# Side-chain replacements in a minibinder for a histidine kinase

The target is a histidine kinase from Hyphomicrobiales.

Target sequence: MGAHQVPSLIGTSEKVVDGQTVYPPKLLDLVHLSCQTFGDPELERDVLLLFLDQVESTGRALRATTSAVERGRLYHLVKGSARGVGAFQLAALAEDGEDDPQDDAHLAATLSAIEAVSSRVDELLAI

Starting binder sequence: MSLLERLRKKIKEAGSSEYAIDILIFAYKIAKKIEKEQGGPATDEELEEAVEQAIAMAEEKNR

The predicted pose of the binder on its target:
Amino acid sequence: MGAHQVPSLIGTSEKVVDGQTVYPPKLLDLVHLSCQTFGDPELERDVLLLFLDQVESTGRALRATTSAVERGRLYHLVKGSARGVGAFQLAALAEDGEDDPQDDAHLAATLSAIEAVSSRVDELLAI
Amino acid sequence: MSLLERLRKKIKEAGSSEYAIDILIFAYKIAKKIEKEQGGPATDEELEEAVEQAIAMAEEKNR
Repeated sequence: MGAHQVPSLIGTSEKVVDGQTVYPPKLLDLVHLSCQTFGDPELERDVLLLFLDQVESTGRALRATTSAVERGRLYHLVKGSARGVGAFQLAALAEDGEDDPQDDAHLAATLSAIEAVSSRVDELLAI
Repeated sequence: MSLLERLRKKIKEAGSSEYAIDILIFAYKIAKKIEKEQGGPATDEELEEAVEQAIAMAEEKNR
């Protein structure tokens, strides 16, 4: 009786755990976002626009400050915004930064992830 | 002014930048329920109450 296999896609390593195909990490969980916004496209668009405004503003502030206290506050804001839209990888990075605000590696990782998620959101909004 | 624009304005006036996305989502659902039940637009006072409730819900979600 042969195992059921899904062909490899673009270098992703599919593997089956508990009968589920494992996909690459998502920058933005669109199923979560649609569920949270009740399938309402006007609310979804407004949520995404608010997210962009908040994380771009917060990212600029993170780049500008050297204060660990202020970094912690800004990481907390990123974490909340990311969880709100379903950008769970970004939220986890921001949480790591919040837990250790003086570590510049966390800062670099969070800023890079903000740019990646923001670019994905720009694509969704067709801007 | 759309419902979403009115809600965003009320959220900003409440000073709630923390969890603003969750607050908008919760307040929108509350406001839409109010408008459905009364058959007409929510008043500014009703939207302020919706935002206050949404803030509490967002704080609980993110505890």

All structures and binding effects described here are computed, not measured.

## The loop and the second helix

Is aspartate in place of the binder's Glu18 predicted to help or harm the complex?

Result: Helpful. The shorter loop side chain stays against target Leu77 but leaves His76, and both it and binder Tyr19 lose hydrogen bonds to that histidine. Binder Tyr28 gains contact with target Phe38, though the contacts offer no clear explanation. This variant becomes the best design so far.

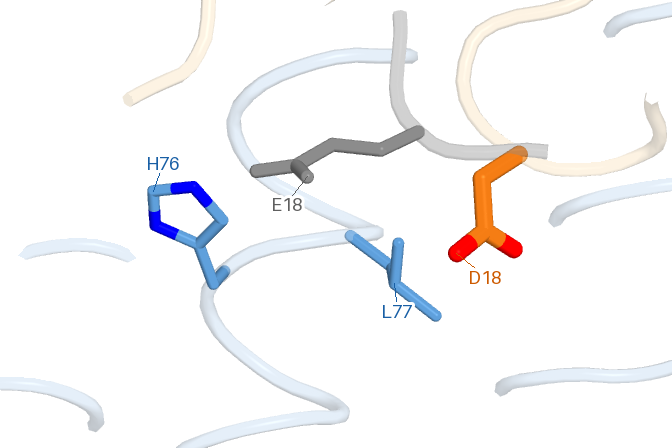
Aspartate in place of Glu18 near target His76 and Leu77, with the old side chain gray, the new one orange and target residues blue. The close-ups each come from a single predicted structure, whose polar contacts are dashed; the text counts only contacts that most of the models share.

Is predicted binding better with histidine in place of Tyr19 and phenylalanine in place of Tyr28?

Result: No, about the same, and neither is kept. Position 19 only grazes the target either way. On the second helix, Phe28 loses the hydrogen bond to target Asp40 but still rests on Phe38 and Leu43, suggesting that the ring matters more than the hydroxyl.

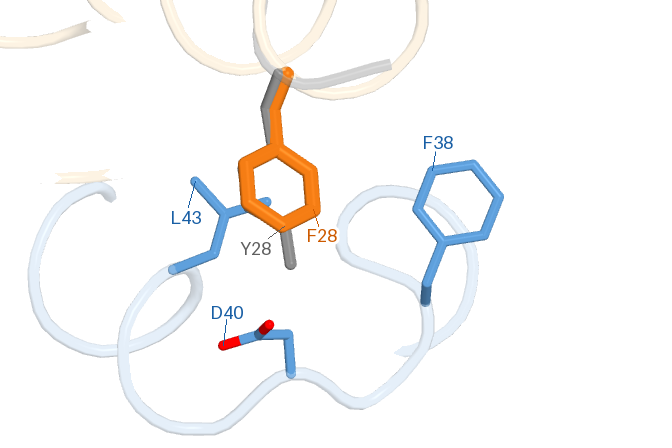
Phenylalanine in place of Tyr28, with target Phe38, Asp40 and Leu43.

Do methionine in place of Tyr19 and proline in place of Ile21 improve, impair or maintain modelled binding?

Result: They impair it greatly. Met19 reaches target Gly80, while Pro21 keeps target Phe51, Ser81 and Val85 but loses Leu50 and Gly84. Proline may fill this largely nonpolar site poorly, but the two effects cannot be separated.

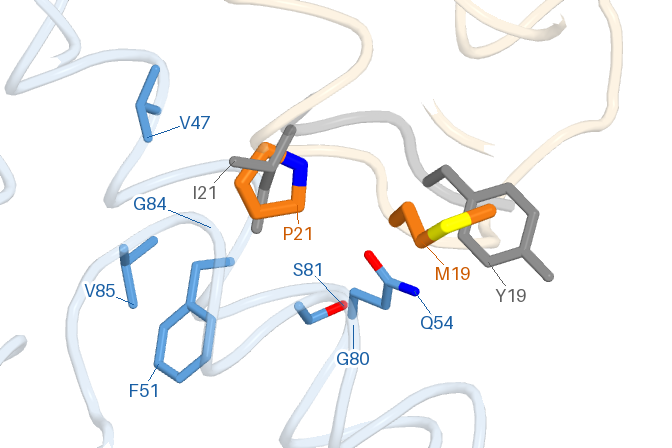
Proline in place of Ile21 and methionine in place of Tyr19, near target Phe51, Gly80, Ser81, Gly84 and Val85.

## Along the helices

Do alanine in place of Leu4 and valine in place of Ile21 damage predicted binding?

Result: They don't; it improves, and both are carried forward. On the first helix, Ala4 keeps target Leu43 and trades Glu42 for Asp46. Val21 keeps target Phe51, Gly84 and Val85, exchanging Leu50 and Ser81 for Val47. Binder Glu5 gains a backbone hydrogen bond with target Asp46, and binder Arg8 reaches target Leu49 and Leu50. Smaller side chains may let the helices settle closer, though neither earns the credit alone.

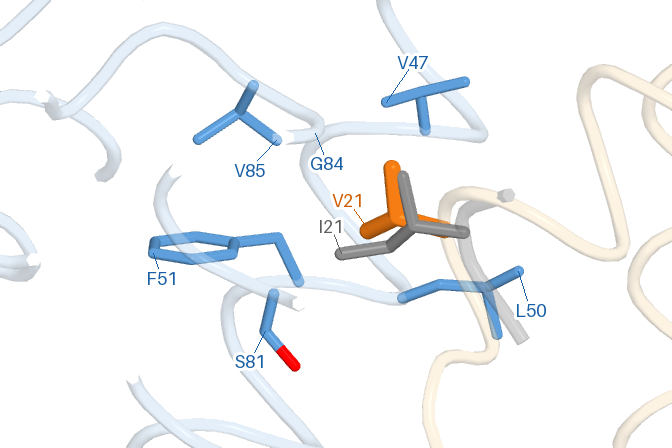
Valine in place of Ile21, with target Val47, Leu50, Phe51, Ser81, Gly84 and Val85.

Are tyrosine in place of Ser2 and isoleucine in place of Ala4 expected to be harmful or helpful?

Result: Harmful. Ser2 brushes target Glu42 and Asp46, whereas Tyr2 finds no lasting contact. Ile4 adds target Glu42, but the contacts just gained by binder Glu5 and Arg8 vanish. Bulk at this end may push the first helix out of position.

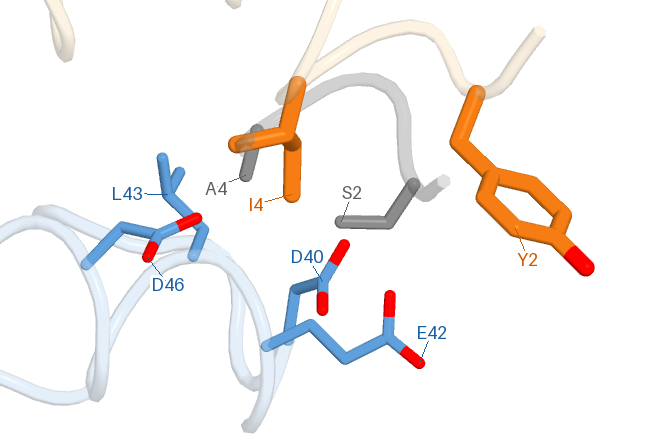
Isoleucine in place of Ala4 and tyrosine in place of Ser2, near target Glu42, Leu43 and Asp46.

Is modelled binding better with lysine in place of Arg63, at the binder's C-terminus?

Result: No, essentially unchanged, so arginine stays. Both side chains are positive and only skim target His76, so little seems to be at stake.

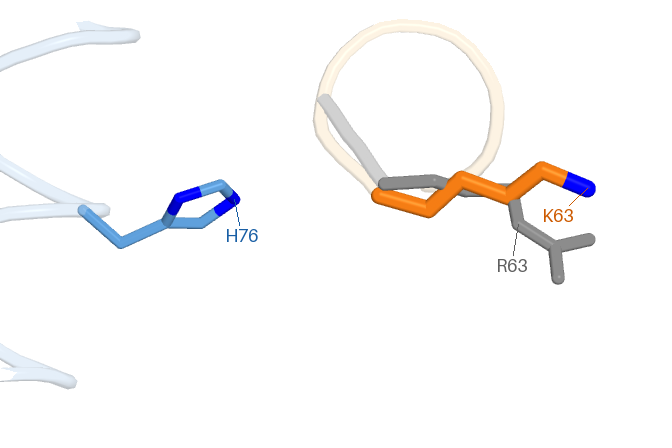
Lysine in place of Arg63, with target His76.

What is the forecast for leucine in place of Tyr28: improved, impaired or maintained binding?

Result: Severely impaired. Leucine keeps target Leu43 but loses both Phe38 and the hydrogen bond to Asp40. Binder Ala4, Glu5 and Arg8 also lose contacts. Since the variant with phenylalanine tolerates losing the same hydrogen bond, the missing aromatic ring is the likelier cause.

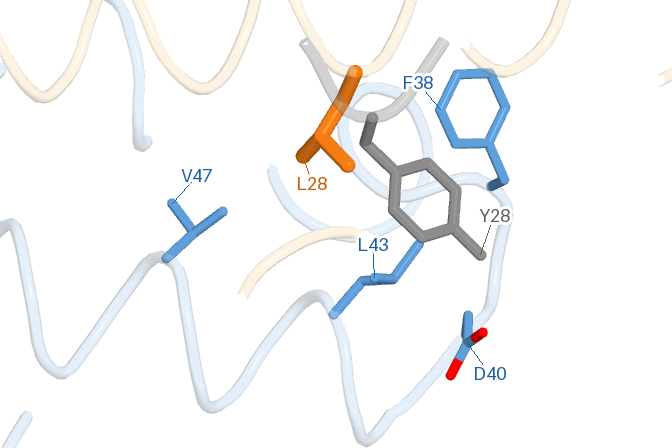
Leucine in place of Tyr28, with target Phe38, Asp40, Leu43 and Val47.

## Polar contacts and their neighbours

Does histidine in place of Lys12, on the first helix, damage predicted binding?

Result: It does. Lysine lies against target Leu50 and forms a salt bridge with Asp53. Histidine holds neither, probably because it is shorter and mostly uncharged.

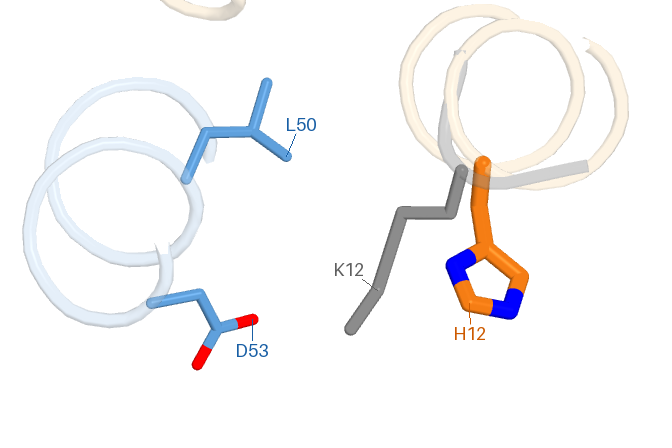
Histidine in place of Lys12, with target Leu50 and Asp53.

Is asparagine in place of Asp22, on the second helix, computed to help or harm the complex?

Result: Very harmful. Aspartate only grazes target Gly80 and Gly84, and asparagine only Gly84, so direct contacts do not explain so large a drop. Binder Glu5 and Asn62 lose backbone hydrogen bonds with the target, hinting that the charge helps maintain the binder's shape or placement.

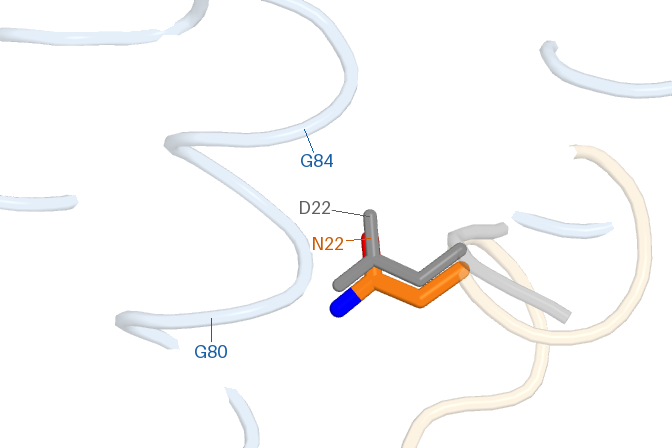
Asparagine in place of Asp22, with target Gly80 and Gly84.

Is predicted binding better with proline in place of Ala20, at the start of the second helix?

Result: No, about level, and alanine stays. Proline keeps target Leu50 and leans on Gln54, but the backbone hydrogen bond with Gln54 disappears. Binder Tyr19 also leaves target Leu77 and Gly80. The added packing may offset these losses.

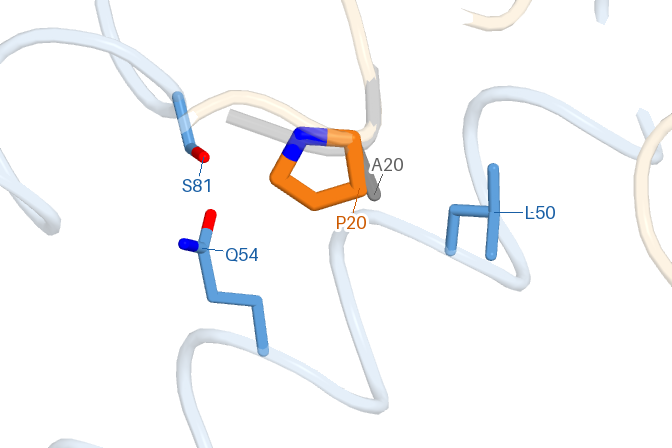
Proline in place of Ala20, with target Leu50, Gln54 and Ser81.

Does phenylalanine in place of Lys12 improve, impair or maintain expected binding?

Result: It impairs it. The salt bridge to target Asp53 is gone, and the hydrophobic ring fails even to settle on Leu50. As with histidine, a ring appears a poor substitute for a long, flexible, positive side chain.

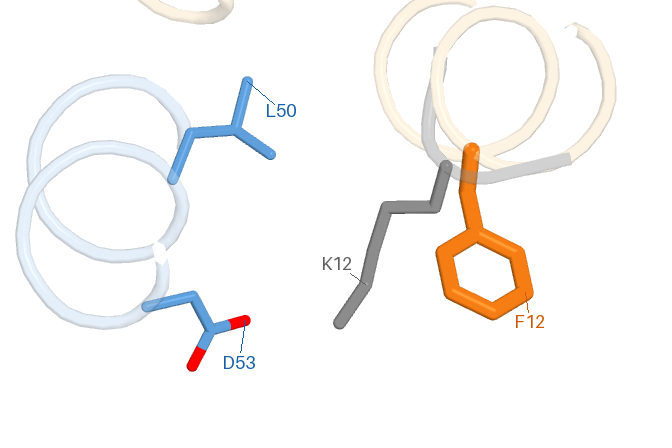
Phenylalanine in place of Lys12, with target Leu50 and Asp53.

Do lysine in place of Glu5 and leucine in place of Val21 damage modelled binding?

Result: They do, badly. Lys5 preserves the backbone hydrogen bond with target Asp46, and Leu21 adds target Leu50 to valine's contacts. However, binder Tyr19 leaves target Leu77 and Gly80, and binder Ala20 loses its bond to Gln54. Leucine may crowd its site, although the charge reversal could also be responsible.

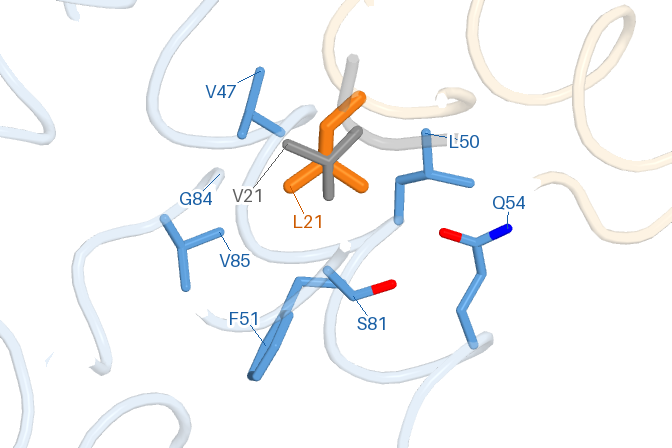
Leucine in place of Val21, with target Val47, Leu50, Phe51, Gly84 and Val85.

Is alanine in place of Ser17, in the loop before the second helix, predicted to be harmful or helpful?

Result: Strongly harmful. Ser17 shares a backbone hydrogen bond with target Gln54, while alanine merely brushes Gln54 and Leu77. Serine's hydroxyl often steadies turns and helix starts, so the cost may lie in the loop's shape more than in this bond.

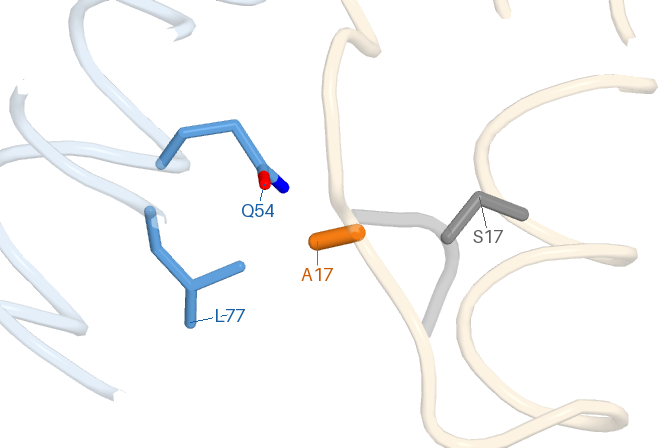
Alanine in place of Ser17, with target Gln54 and Leu77.

## The centre and rim of the interface

Is computed binding better with valine in place of Leu24, on the second helix?

Result: No, it's worse. Leucine spans target Leu43, Asp46, Val47 and Leu50, while valine reaches only Leu50. Binder Ala4 and Glu5 also lose target Asp46. Valine seems too short to fill this central position.

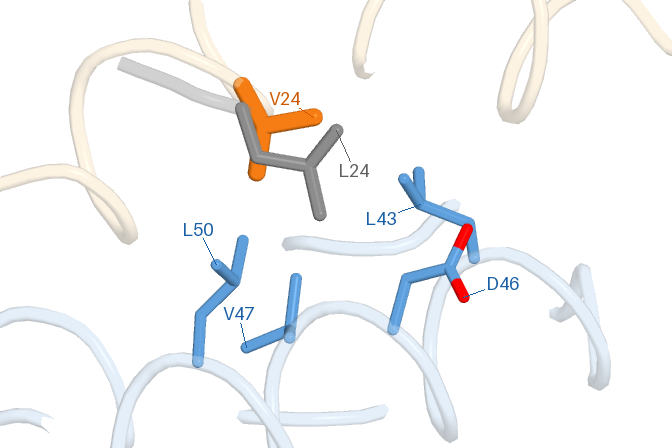
Valine in place of Leu24, with target Leu43, Asp46, Val47 and Leu50.

Should serine in place of Asn62, on the third helix, improve, impair or maintain predicted binding?

Result: It impairs it. Asparagine shares a backbone hydrogen bond with target His76, whereas the shorter serine has no persistent contact. Binder Tyr19 and Ala20 lose contacts too, so Asn62 may help support this side of the interface.

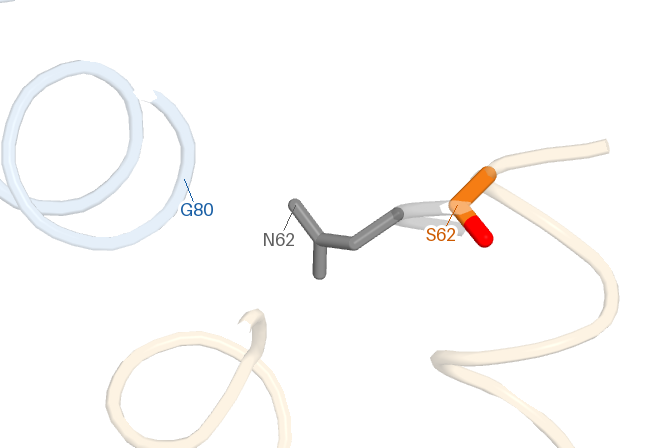
Serine in place of Asn62, with target Gly80.

Does glutamate in place of Leu24 damage expected binding?

Result: It does, severely. Glutamate keeps target Leu43 and Leu50 but loses Val47 and brings a negative charge close to Asp46. Repulsion, together with the cost of putting a charge among nonpolar residues, probably explains why it fares worse than valine.

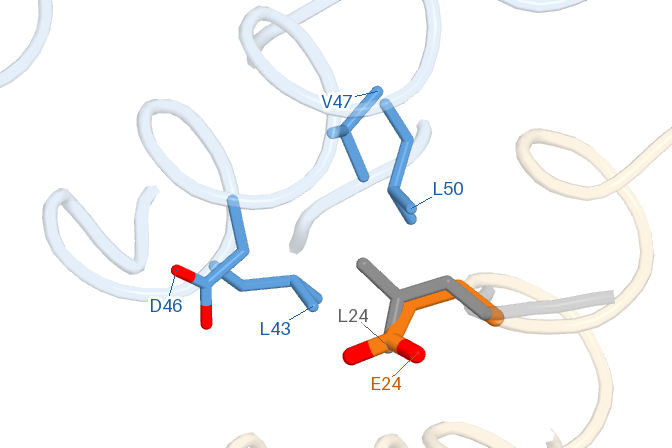
Glutamate in place of Leu24, with target Leu43, Asp46, Val47 and Leu50.

Is arginine in place of Leu24 modelled as harmful or helpful?

Result: Harmful, though less so than glutamate. Arginine retains leucine's contacts and adds a salt bridge to target Asp46. Yet binder Ala4 loses target Leu43 and Asp46, and binder Glu5 loses its backbone bond. The salt bridge apparently cannot pay for a bulky charged group that disturbs the first helix.

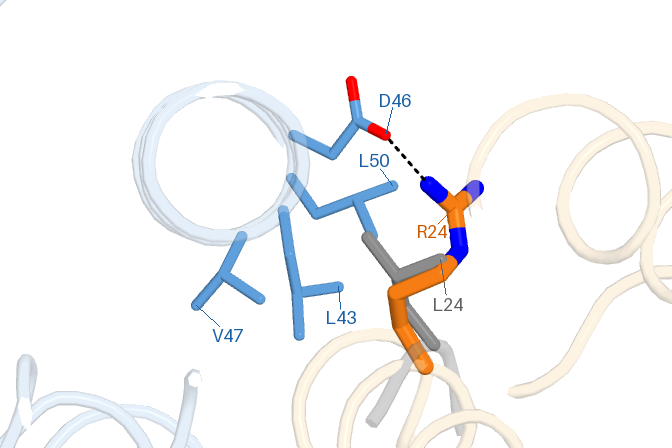
Arginine in place of Leu24, with target Leu43, Asp46, Val47 and Leu50.

Is predicted binding better with leucine in place of Ala20?

Result: Better, yes, and the replacement is kept. Leucine stays on target Leu50 and, like proline, rests against Gln54, but it also preserves the backbone hydrogen bond there. Having both may be its advantage. Binder Ile11 now reaches target Leu50. Binder Ser17 loses its bond to Gln54, so that bond alone is unlikely to be why serine matters.

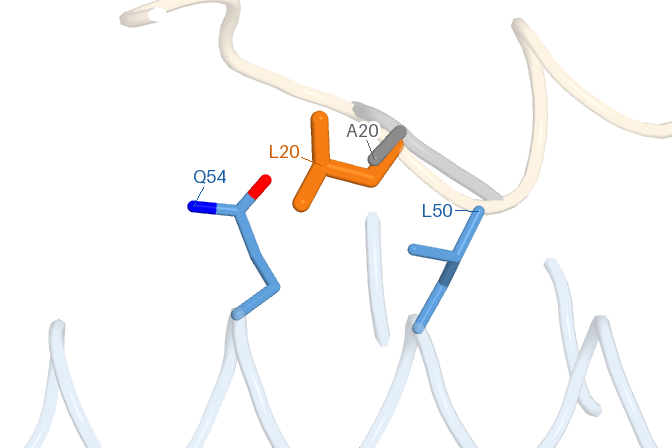
Leucine in place of Ala20, with target Leu50 and Gln54.

## What the target wants

The best design overall carries Ala4, Asp18, Leu20 and Val21. It is predicted to bind far better than the starting design, with a confidently modelled interface.

Final binder sequence: MSLAERLRKKIKEAGSSDYLVDILIFAYKIAKKIEKEQGGPATDEELEEAVEQAIAMAEEKNR

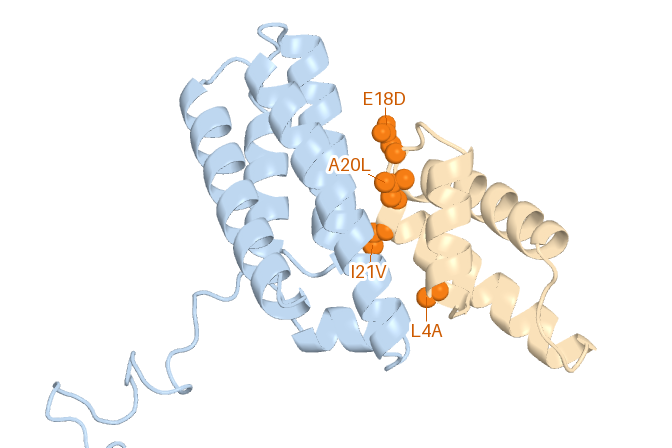
The whole final complex, with the target pale blue, the binder pale orange and side chains that differ from the start as orange spheres.

The predictions favor a well-fitted nonpolar core on the binder's second helix: leucine at 20 against target Leu50 and Gln54, leucine at 24 across Leu43, Val47 and Leu50, and an aromatic ring at 28 against Phe38. Binder Ile25 and Lys29 also cover Phe38, though neither is varied. Valine at 21, against target Phe51 and Val85, and alanine at 4 are favored as a pair.

Around that core, the models pair long positive side chains with the target's acids: binder Arg8 with Asp46 and Lys12 with Asp53. They favor aspartate at binder position 18, which forms a salt bridge with target Arg73 in the final complex, and they favor keeping binder Ser17, Asp22 and Asn62 despite their modest contacts.

They argue against a shorter or charged side chain at binder position 24, a ring at 12 and the loss of the ring at 28. Less certainly, because these replacements come in pairs, they also disfavor bulk at 2 and 4 and proline or leucine at 21.